The starting design is a 64-residue minibinder that rests two helices and their connecting loop against its target, the [ribosomal protein bS18]-alanine N-acetyltransferase of an Oscillospiraceae bacterium.

Target sequence: MSRIDEIYYAEKCCFGEPWSLAMLESEIENPLSFIETVRRDEKTVGYALGRVVADEAELLKICVLCDYRRQGIAEKMLLELLAKMREKGAAACYLEVRSRNLPAISLYKRFGFAEVGLRKNYYHDDDAVLMKKEL

Starting binder sequence: SREQELYRRVVRILREKFPDASARNRAGVIDEAIEEGLSAYFGMTDEELEEAIGEILERVRAAQ

Co-folded model of the target and the binder:
């Protein structure tokens, strides 16, 4: 399985409405974007995508395969993404997360993100909480 | 630069005038503007830019 296929596998495992393989490839090749991956046992077990436009960053995707959770992998990727976003000149990082995803919201709060809004019915069966961190 | 200032304007308009746009929608608007050539937007007023962004956003949503 190629590295992009491993990322796509993780995407399908982590999200109810996954991006297509073509969308992932396009984003990874985009000069405004950057990716962090974590490998264990010669496979990709987590990945995260960020983007910086002007002075604003977006955390677009972050996931860790279920069997590898609670090992600090998401935290490591998030620290690396935030450092890269600062290096690229971002003053703030934004993200959108399911309102029911309490573990992710808790993680983001520990990293200094605060809730700044709500997008009702953004997901099929849930709202999106909008969160922001000053960088 | 003119490009960075344009990006700041586009990002601001997306957040203020199109708050229902997702992160993926906003990324798509930026990508389409780059593909068309950013210089096409440099001389626009904020009203003209908002209209252009709205048209791009419609196409992006249809494609996503």
């Amino acid at each position: 399985m190629s590295r992009i296929d491993e990322i796509y596998y993780a995407e399908k495992c982590c999200f109810g409405e996954p991006w297509s393989l073509a969308m992932l490839e396009s984003e990874i090749e985009n000069p405004l974007s950057f990716i962090e991956t974590v490998r264990r046992d010669e496979k990709t077990v987590g990945y995260a995508l960020g983007r910086v436009v002007a002075d604003e960053a977006e955390l677009l995707k972050i996931c860790v395969l279920c069997d590898y959770r609670r090992q600090g992998i998401a935290e490591k990727m998030l620290l690396e993404l935030l450092a890269k976003m600062r290096e690229k000149g971002a003053a703030a990082c934004y993200l959108e997360v399911r309102s029911r995803n309490l573990p992710a919201i808790s993680l983001y709060k520990r990293f200094g993100f605060a809730e700044v809004g709500l997008r009702k019915n953004y997901y099929h069966d849930d709202d999106a909480v909008l969160m922001k961190k000053e960088l | 630069s003119r490009e960075q200032e344009l990006y700041r304007r586009v990002v601001r308009i997306l957040r203020e005038k199109f708050p229902d746009a997702s992160a993926r929608n906003r990324a798509g608007v930026i990508d389409e503007a780059i593909e068309e050539g950013l210089s096409a937007y440099f001389g626009m007023t904020d009203e003209e830019l908002e209209e252009a962004i709205g048209e791009i956003l419609e196409r992006v949503r249809a494609a996503q």

Every structure here, and every gain, loss or tie, is a computational estimate and not a measurement.

On the binder's first helix, Y7 and V11 lie against target V53, while R15 forms salt bridges with target E56 and E58. The loop hydrogen-bonds through its backbone to target R119. On the second helix, R26 pairs with target E58 and E96, R24 with target E27, and D31 with target R51. All substitutions are made in the binder, and each design is built on and compared with the incumbent, the best design so far.

The first design is S22L, and computed binding goes down. Serine in this loop position lies against target Y122, and leucine does the same. The larger, greasier side chain finds no additional partner, and the contacts alone do not explain the loss.

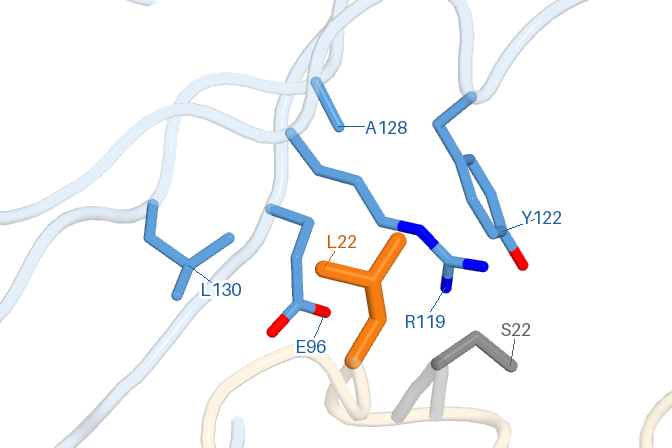
S22L is shown among target E96, R119, Y122, A128 and L130, with the old side chain gray, the new one orange and the target's residues blue. Dashes in these pictures mark polar contacts in a single prediction; the text follows the consensus of the predictions, so the two can differ.

A21F is inferior by the score. Both alanine and phenylalanine hydrogen-bond to target R119 through the backbone, which needs no particular side chain. The ring makes no new contact, so it may simply add exposed hydrophobic surface to the loop.

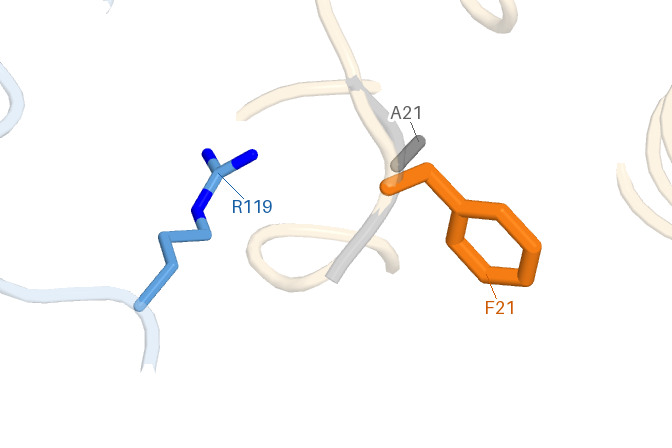
A21F is shown beside target R119.

With Y7F+R15Y+D31S, the modelled interaction gets much weaker. No reliable pose emerges, so only the old contacts can guide us. Y7 lay against target V53 and A54, while R15 and D31 supplied salt bridges that neutral replacements cannot make. Losing that charge pairing is a plausible cause, though the three effects cannot be separated.

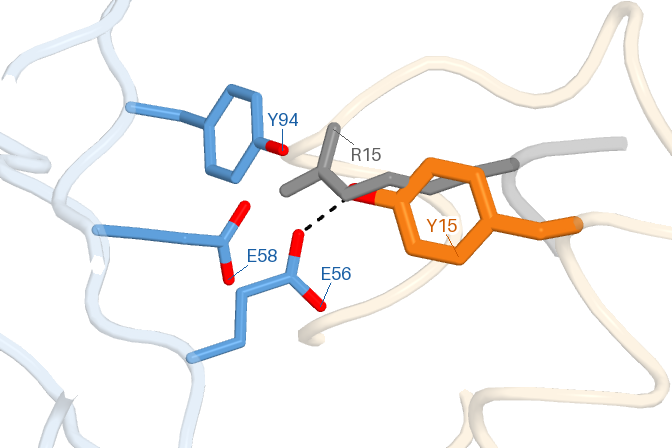
R15Y is shown with target E56, E58 and Y94.

Y7G+R8M+R26M is predicted to destabilize the complex severely, and again the binder's placement is uncertain. Glycine removes the side chain that covered target V53 and tends to loosen a helix. Methionine cannot reproduce the salt bridges from R26 to target E58 and E96. R8 only grazed target A54 and D55, making it the least obvious suspect.

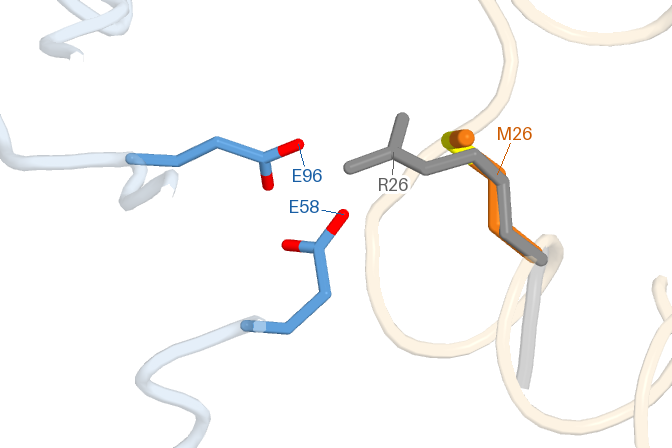
R26M is shown near target E58 and E96, with the variant overlaid on the earlier design's pose.

Y7L is favored by the calculation and becomes the incumbent. Tyrosine touched target V53 and A54, whereas leucine keeps only V53, and the backbone hydrogen bond from binder A27 to target R51 also disappears. A design can therefore improve while losing contacts. Perhaps a compact aliphatic side chain fits the valine more comfortably, but the contacts do not establish this.

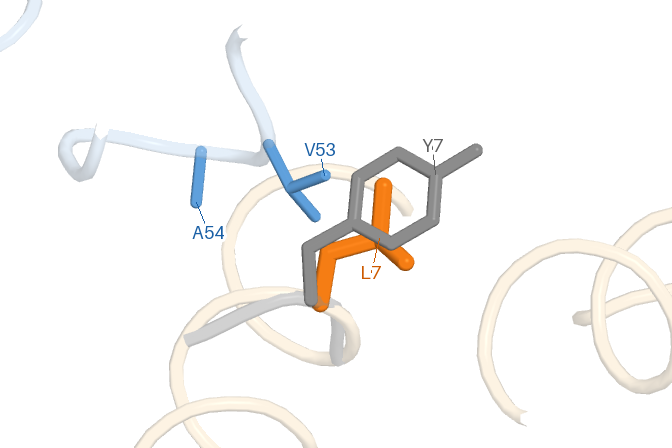
Y7L is shown beside target V53 and A54.

L6V+A33M+E47A leaves computed binding about level, and the incumbent stays. None of these positions has a lasting contact with the target before or after substitution, which fits the neutral result. Binder R15 does lose its salt bridge to target E58, with no evident net cost.

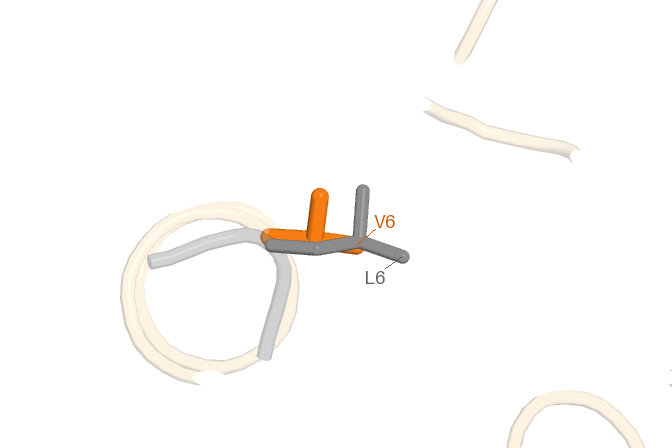
L6V is shown with no target residue near enough to draw.

For S22N+A23N+I30W, computed binding falls steeply. The old contacts survive: N22 meets target Y122, W30 meets target V53, and N23 keeps the backbone hydrogen bond to target E96. N23 also rests against target L60 and E96, and binder A27 regains its bond to target R51. These contacts give no reason for the drop, although three larger side chains could crowd a close fit.

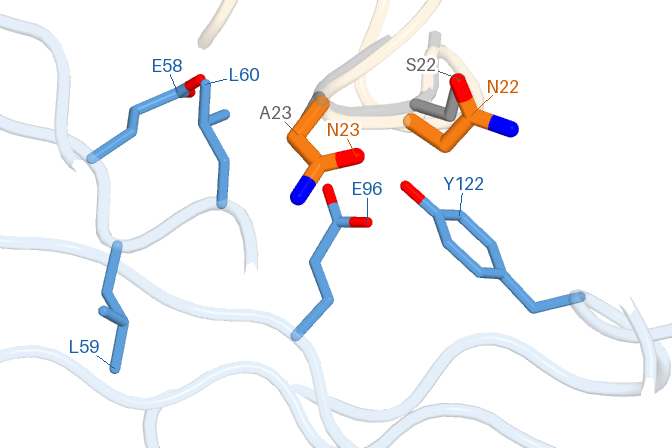
A23N and S22N are shown with target E58, L59, L60, E96 and Y122.

A23E alone makes the modelled interaction weaker. Glutamate retains alanine's backbone hydrogen bond to target E96 and adds packing against it and target L60, but it brings a negative charge close to target E58 and E96. Binder A27 also loses its packing on target R51. Repulsion is a likely contributor, and since neutral asparagine appeared in a losing design too, size may matter as well.

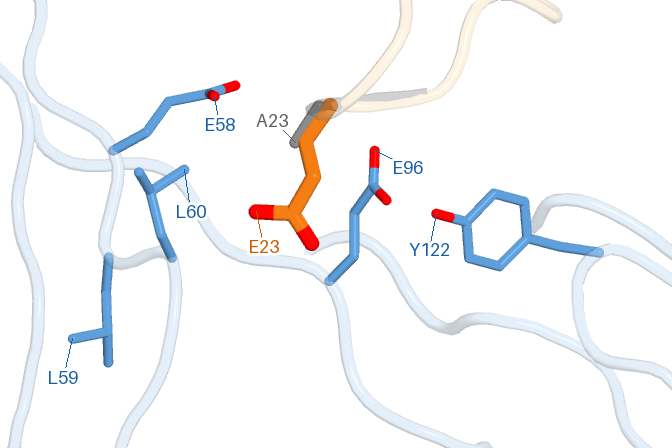
A23E is shown with target E58, L59, L60, E96 and Y122.

V11N+I30V+E36R is far superior by the score, and all three substitutions are carried forward. Valine at position 11 merely packed against target V53 and E56. Asparagine stays against E56 and adds hydrogen bonds to target D55 and the backbone of target V53, a good use of an amide that can both donate and accept.

The smaller V30 still reaches target V53, and position 36 remains clear of the target. Elsewhere, binder R8 settles against target D55 and binder A23 against target E58. The new hydrogen bonds are an attractive explanation, but this design does not isolate them.

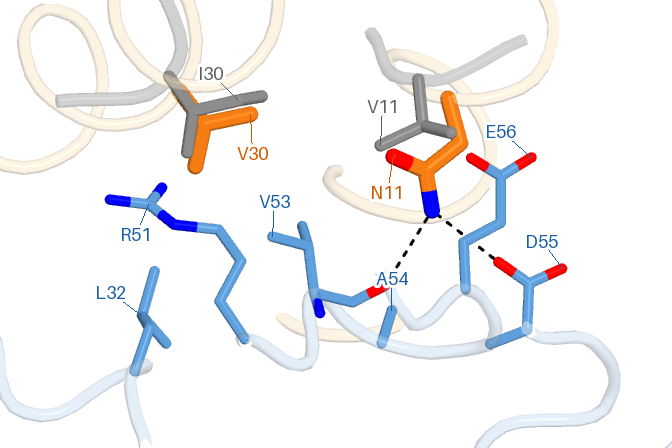
V11N and I30V are shown with target L32, R51, V53, A54, D55 and E56.

R15L+D20A+A21I is strongly disfavored by the calculation. Leucine gives up arginine's salt bridges to target E56 and E58 and its packing on target Y94. I21 lacks the backbone hydrogen bond to target R119, while position 20 is marginal before and after. Binder N11 also loses its hold on target D55 and E56. New contacts, including a salt bridge from binder R8 to target D55, apparently cannot make up for these losses.

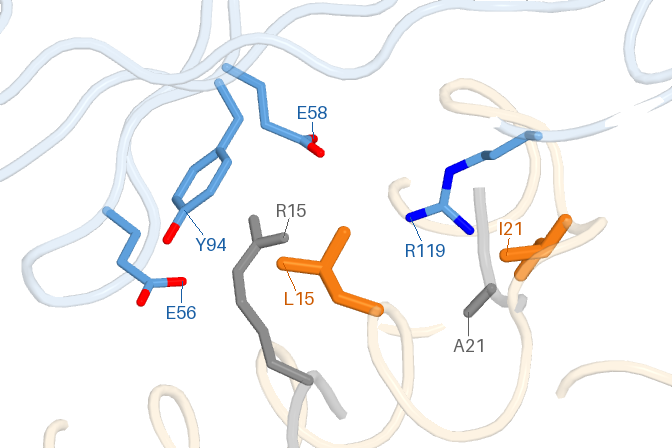
R15L and A21I are shown with target E56, E58, Y94 and R119.

With D31E, computed binding goes down sharply. Both acids form a salt bridge with target R51, hydrogen-bond to target N30 and sit near the like charge of target E27, so the contacts do not account for the difference. One inference is that the site needs aspartate's short reach as well as its charge. A chemically conservative substitution can still be costly.

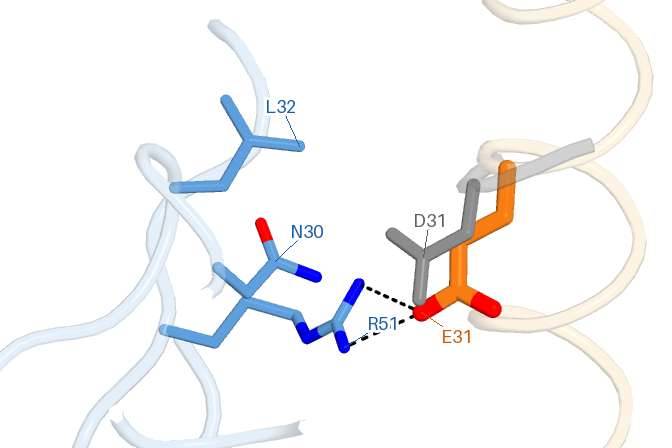
D31E is shown with target N30, L32 and R51.

R24L+A33M+I53V is predicted to stabilize the complex and takes over as the incumbent. In the previous incumbent, R24 no longer had its original salt bridge and touched only target M23. Leucine lies against both target W19 and M23, nonpolar partners that suit it. Binder positions 33 and 53 make no persistent target contact, and A33M was earlier part of a neutral design. L24 is thus the likeliest source of the gain, though it is not tested alone.

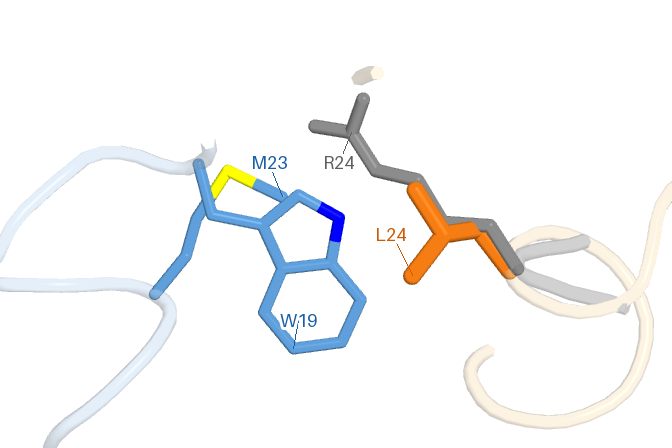
R24L is shown beside target W19 and M23.

N11D makes the modelled interaction much weaker. Aspartate has nearly the shape of asparagine, but its side chain cannot donate a hydrogen bond. The bonds to target D55 and the target V53 backbone vanish, and a negative charge now sits against target E56. Binder R15 loses its salt bridge to that glutamate and binder Q4 leaves target A54, although binder R8 gains contacts with target A54 and D55. This single substitution is good evidence that the neutral amide matters.

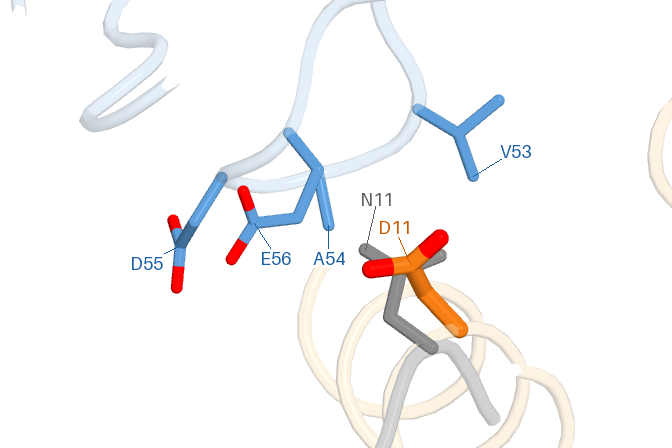
N11D is shown with target V53, A54, D55 and E56.

N11D+L24A+A27Y is far inferior by the score and yields no trustworthy pose. N11D is already damaging on its own. In addition, alanine shortens the side chain that covered target W19 and M23, and tyrosine puts a large ring where A27 lay against target R51. Whether these two add to the harm is unknown.

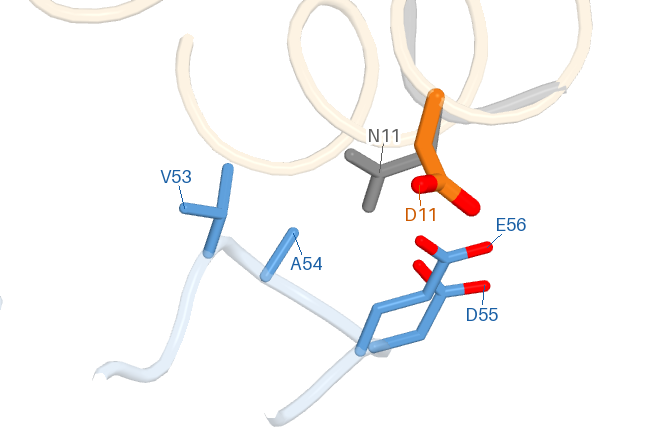
N11D is shown near target V53, A54, D55 and E56, with the variant superposed on the earlier design's pose.

The calculation heavily disfavors R15Q+V30A+D31N, which it cannot dock with confidence. The two amides remain polar but lack the charges that paired R15 with target E56 and E58, and D31 with target R51. Alanine also offers less surface to target V53 than valine did. Polarity alone may be too little at the charged sites.

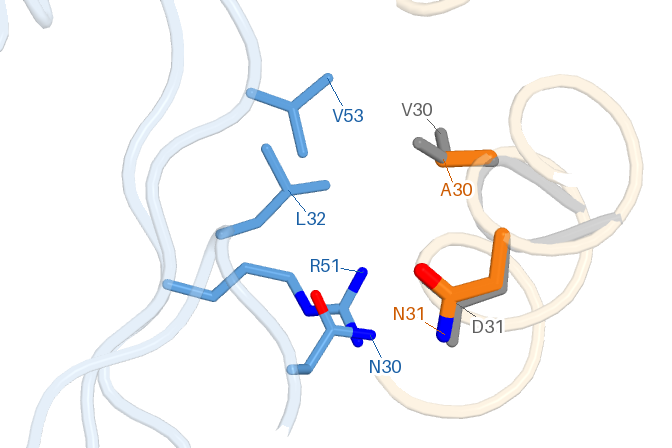
D31N and V30A are shown near target N30, L32, R51 and V53, with the variant placed on the earlier design's pose.

Under Q4P+R15I+A27Y, computed binding drops a long way, and the binding mode is unresolved. Proline replaces a glutamine that touched target A54 and may disturb the first helix. Isoleucine cannot make the salt bridges of R15, and tyrosine may crowd target R51. Any of the three could contribute.

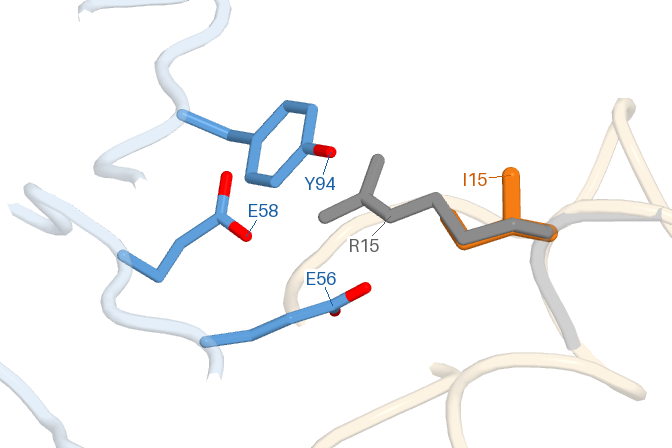
R15I is shown near target E56, E58 and Y94, with the variant overlaid on the earlier design's pose.

R8Y+R15K+V30Y is predicted to destabilize the complex greatly, leaving no dependable pose. Lysine keeps the positive charge at position 15 but lacks the flat guanidinium group with which arginine can engage two carboxylates. The tyrosines replace residues that rested on target D55 and V53. Because V30Y, like I30W before it, adds considerable bulk, we cannot conclude that lysine itself is at fault.

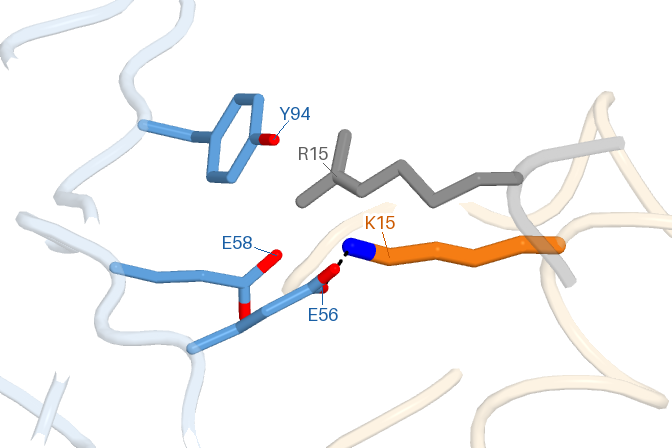
R15K is shown with target E56, E58 and Y94.

The modelled interaction becomes far weaker with D20S+S22D+R26E. Position 20 still only brushes target R119. D22 adds a hydrogen bond to target Y122, and binder A27 recovers its backbone bond to target R51. At position 26, however, the salt bridges to target E58 and E96 give way to a like charge beside E58. That reversal probably outweighs the new bonds.

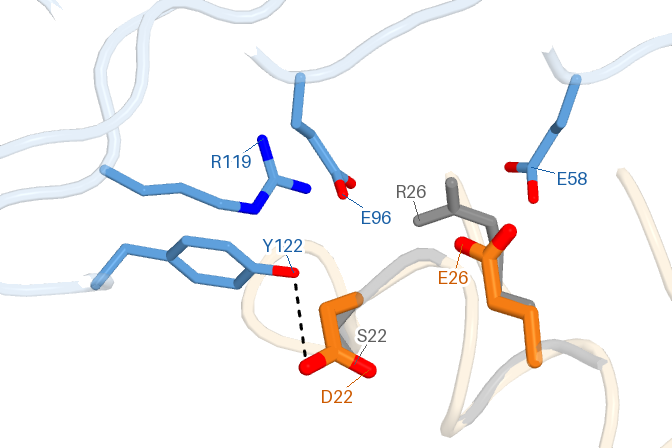
R26E and S22D are shown with target E58, E96, R119 and Y122.

R15Q+R26D+D31S sends computed binding down steeply, with no credible placement of the binder. It removes the charges that paired with target E56, E58, E96 and R51, and puts an acid where R26 faced two glutamates. The result is consistent with an interface that depends on complementary charge, without showing which pair matters most.

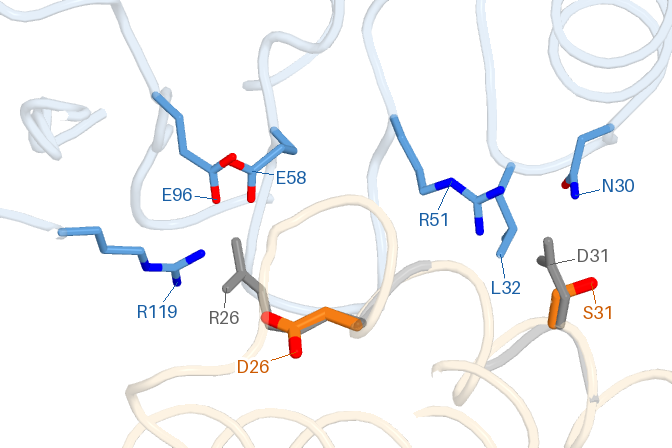
D31S and R26D are shown near target N30, L32, R51, E58, E96 and R119, with the variant superposed on the earlier design's pose.

The best design overall is the incumbent established by R24L+A33M+I53V, which also carries Y7L and V11N+I30V+E36R. Its interface is confidently modelled, and it is far superior to the starting design by the score.

Final binder sequence: SREQELLRRVNRILREKFPDASALNRAGVVDEMIERGLSAYFGMTDEELEEAVGEILERVRAAQ

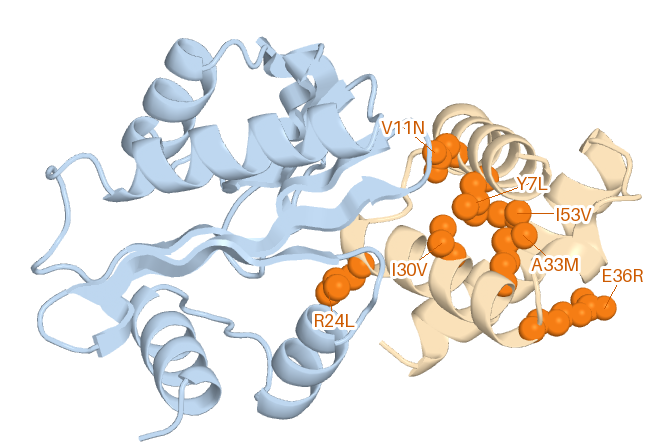
The whole final complex is shown with the target pale blue, the binder pale orange and the side chains that differ from the start as orange spheres.

For this target, the predictions favor a binder that answers the acidic patch of E56, E58 and E96 with arginines at positions 15 and 26. Every design that replaces either fares much worse, although always alongside other substitutions. Two further polar positions have direct support from single substitutions. Position 11 prefers asparagine to aspartate, with hydrogen bonds to target D55 and the target V53 backbone. Position 31 prefers aspartate to glutamate opposite target R51 and N30.

Around these polar contacts, the predictions favor modest aliphatic side chains: leucine at 7 and valine at 30 against target V53, and leucine at 24 against target W19 and M23. Small residues are preferred at 21 to 23, where the binder's backbone bonds to target R119 and E96 and serine lies against target Y122.

The calculations argue against acids at binder positions 11, 23 and probably 26, and against large hydrophobic side chains at 21 and 22. Aromatic rings at 27 and 30 are also best avoided, though that evidence comes only from combined substitutions.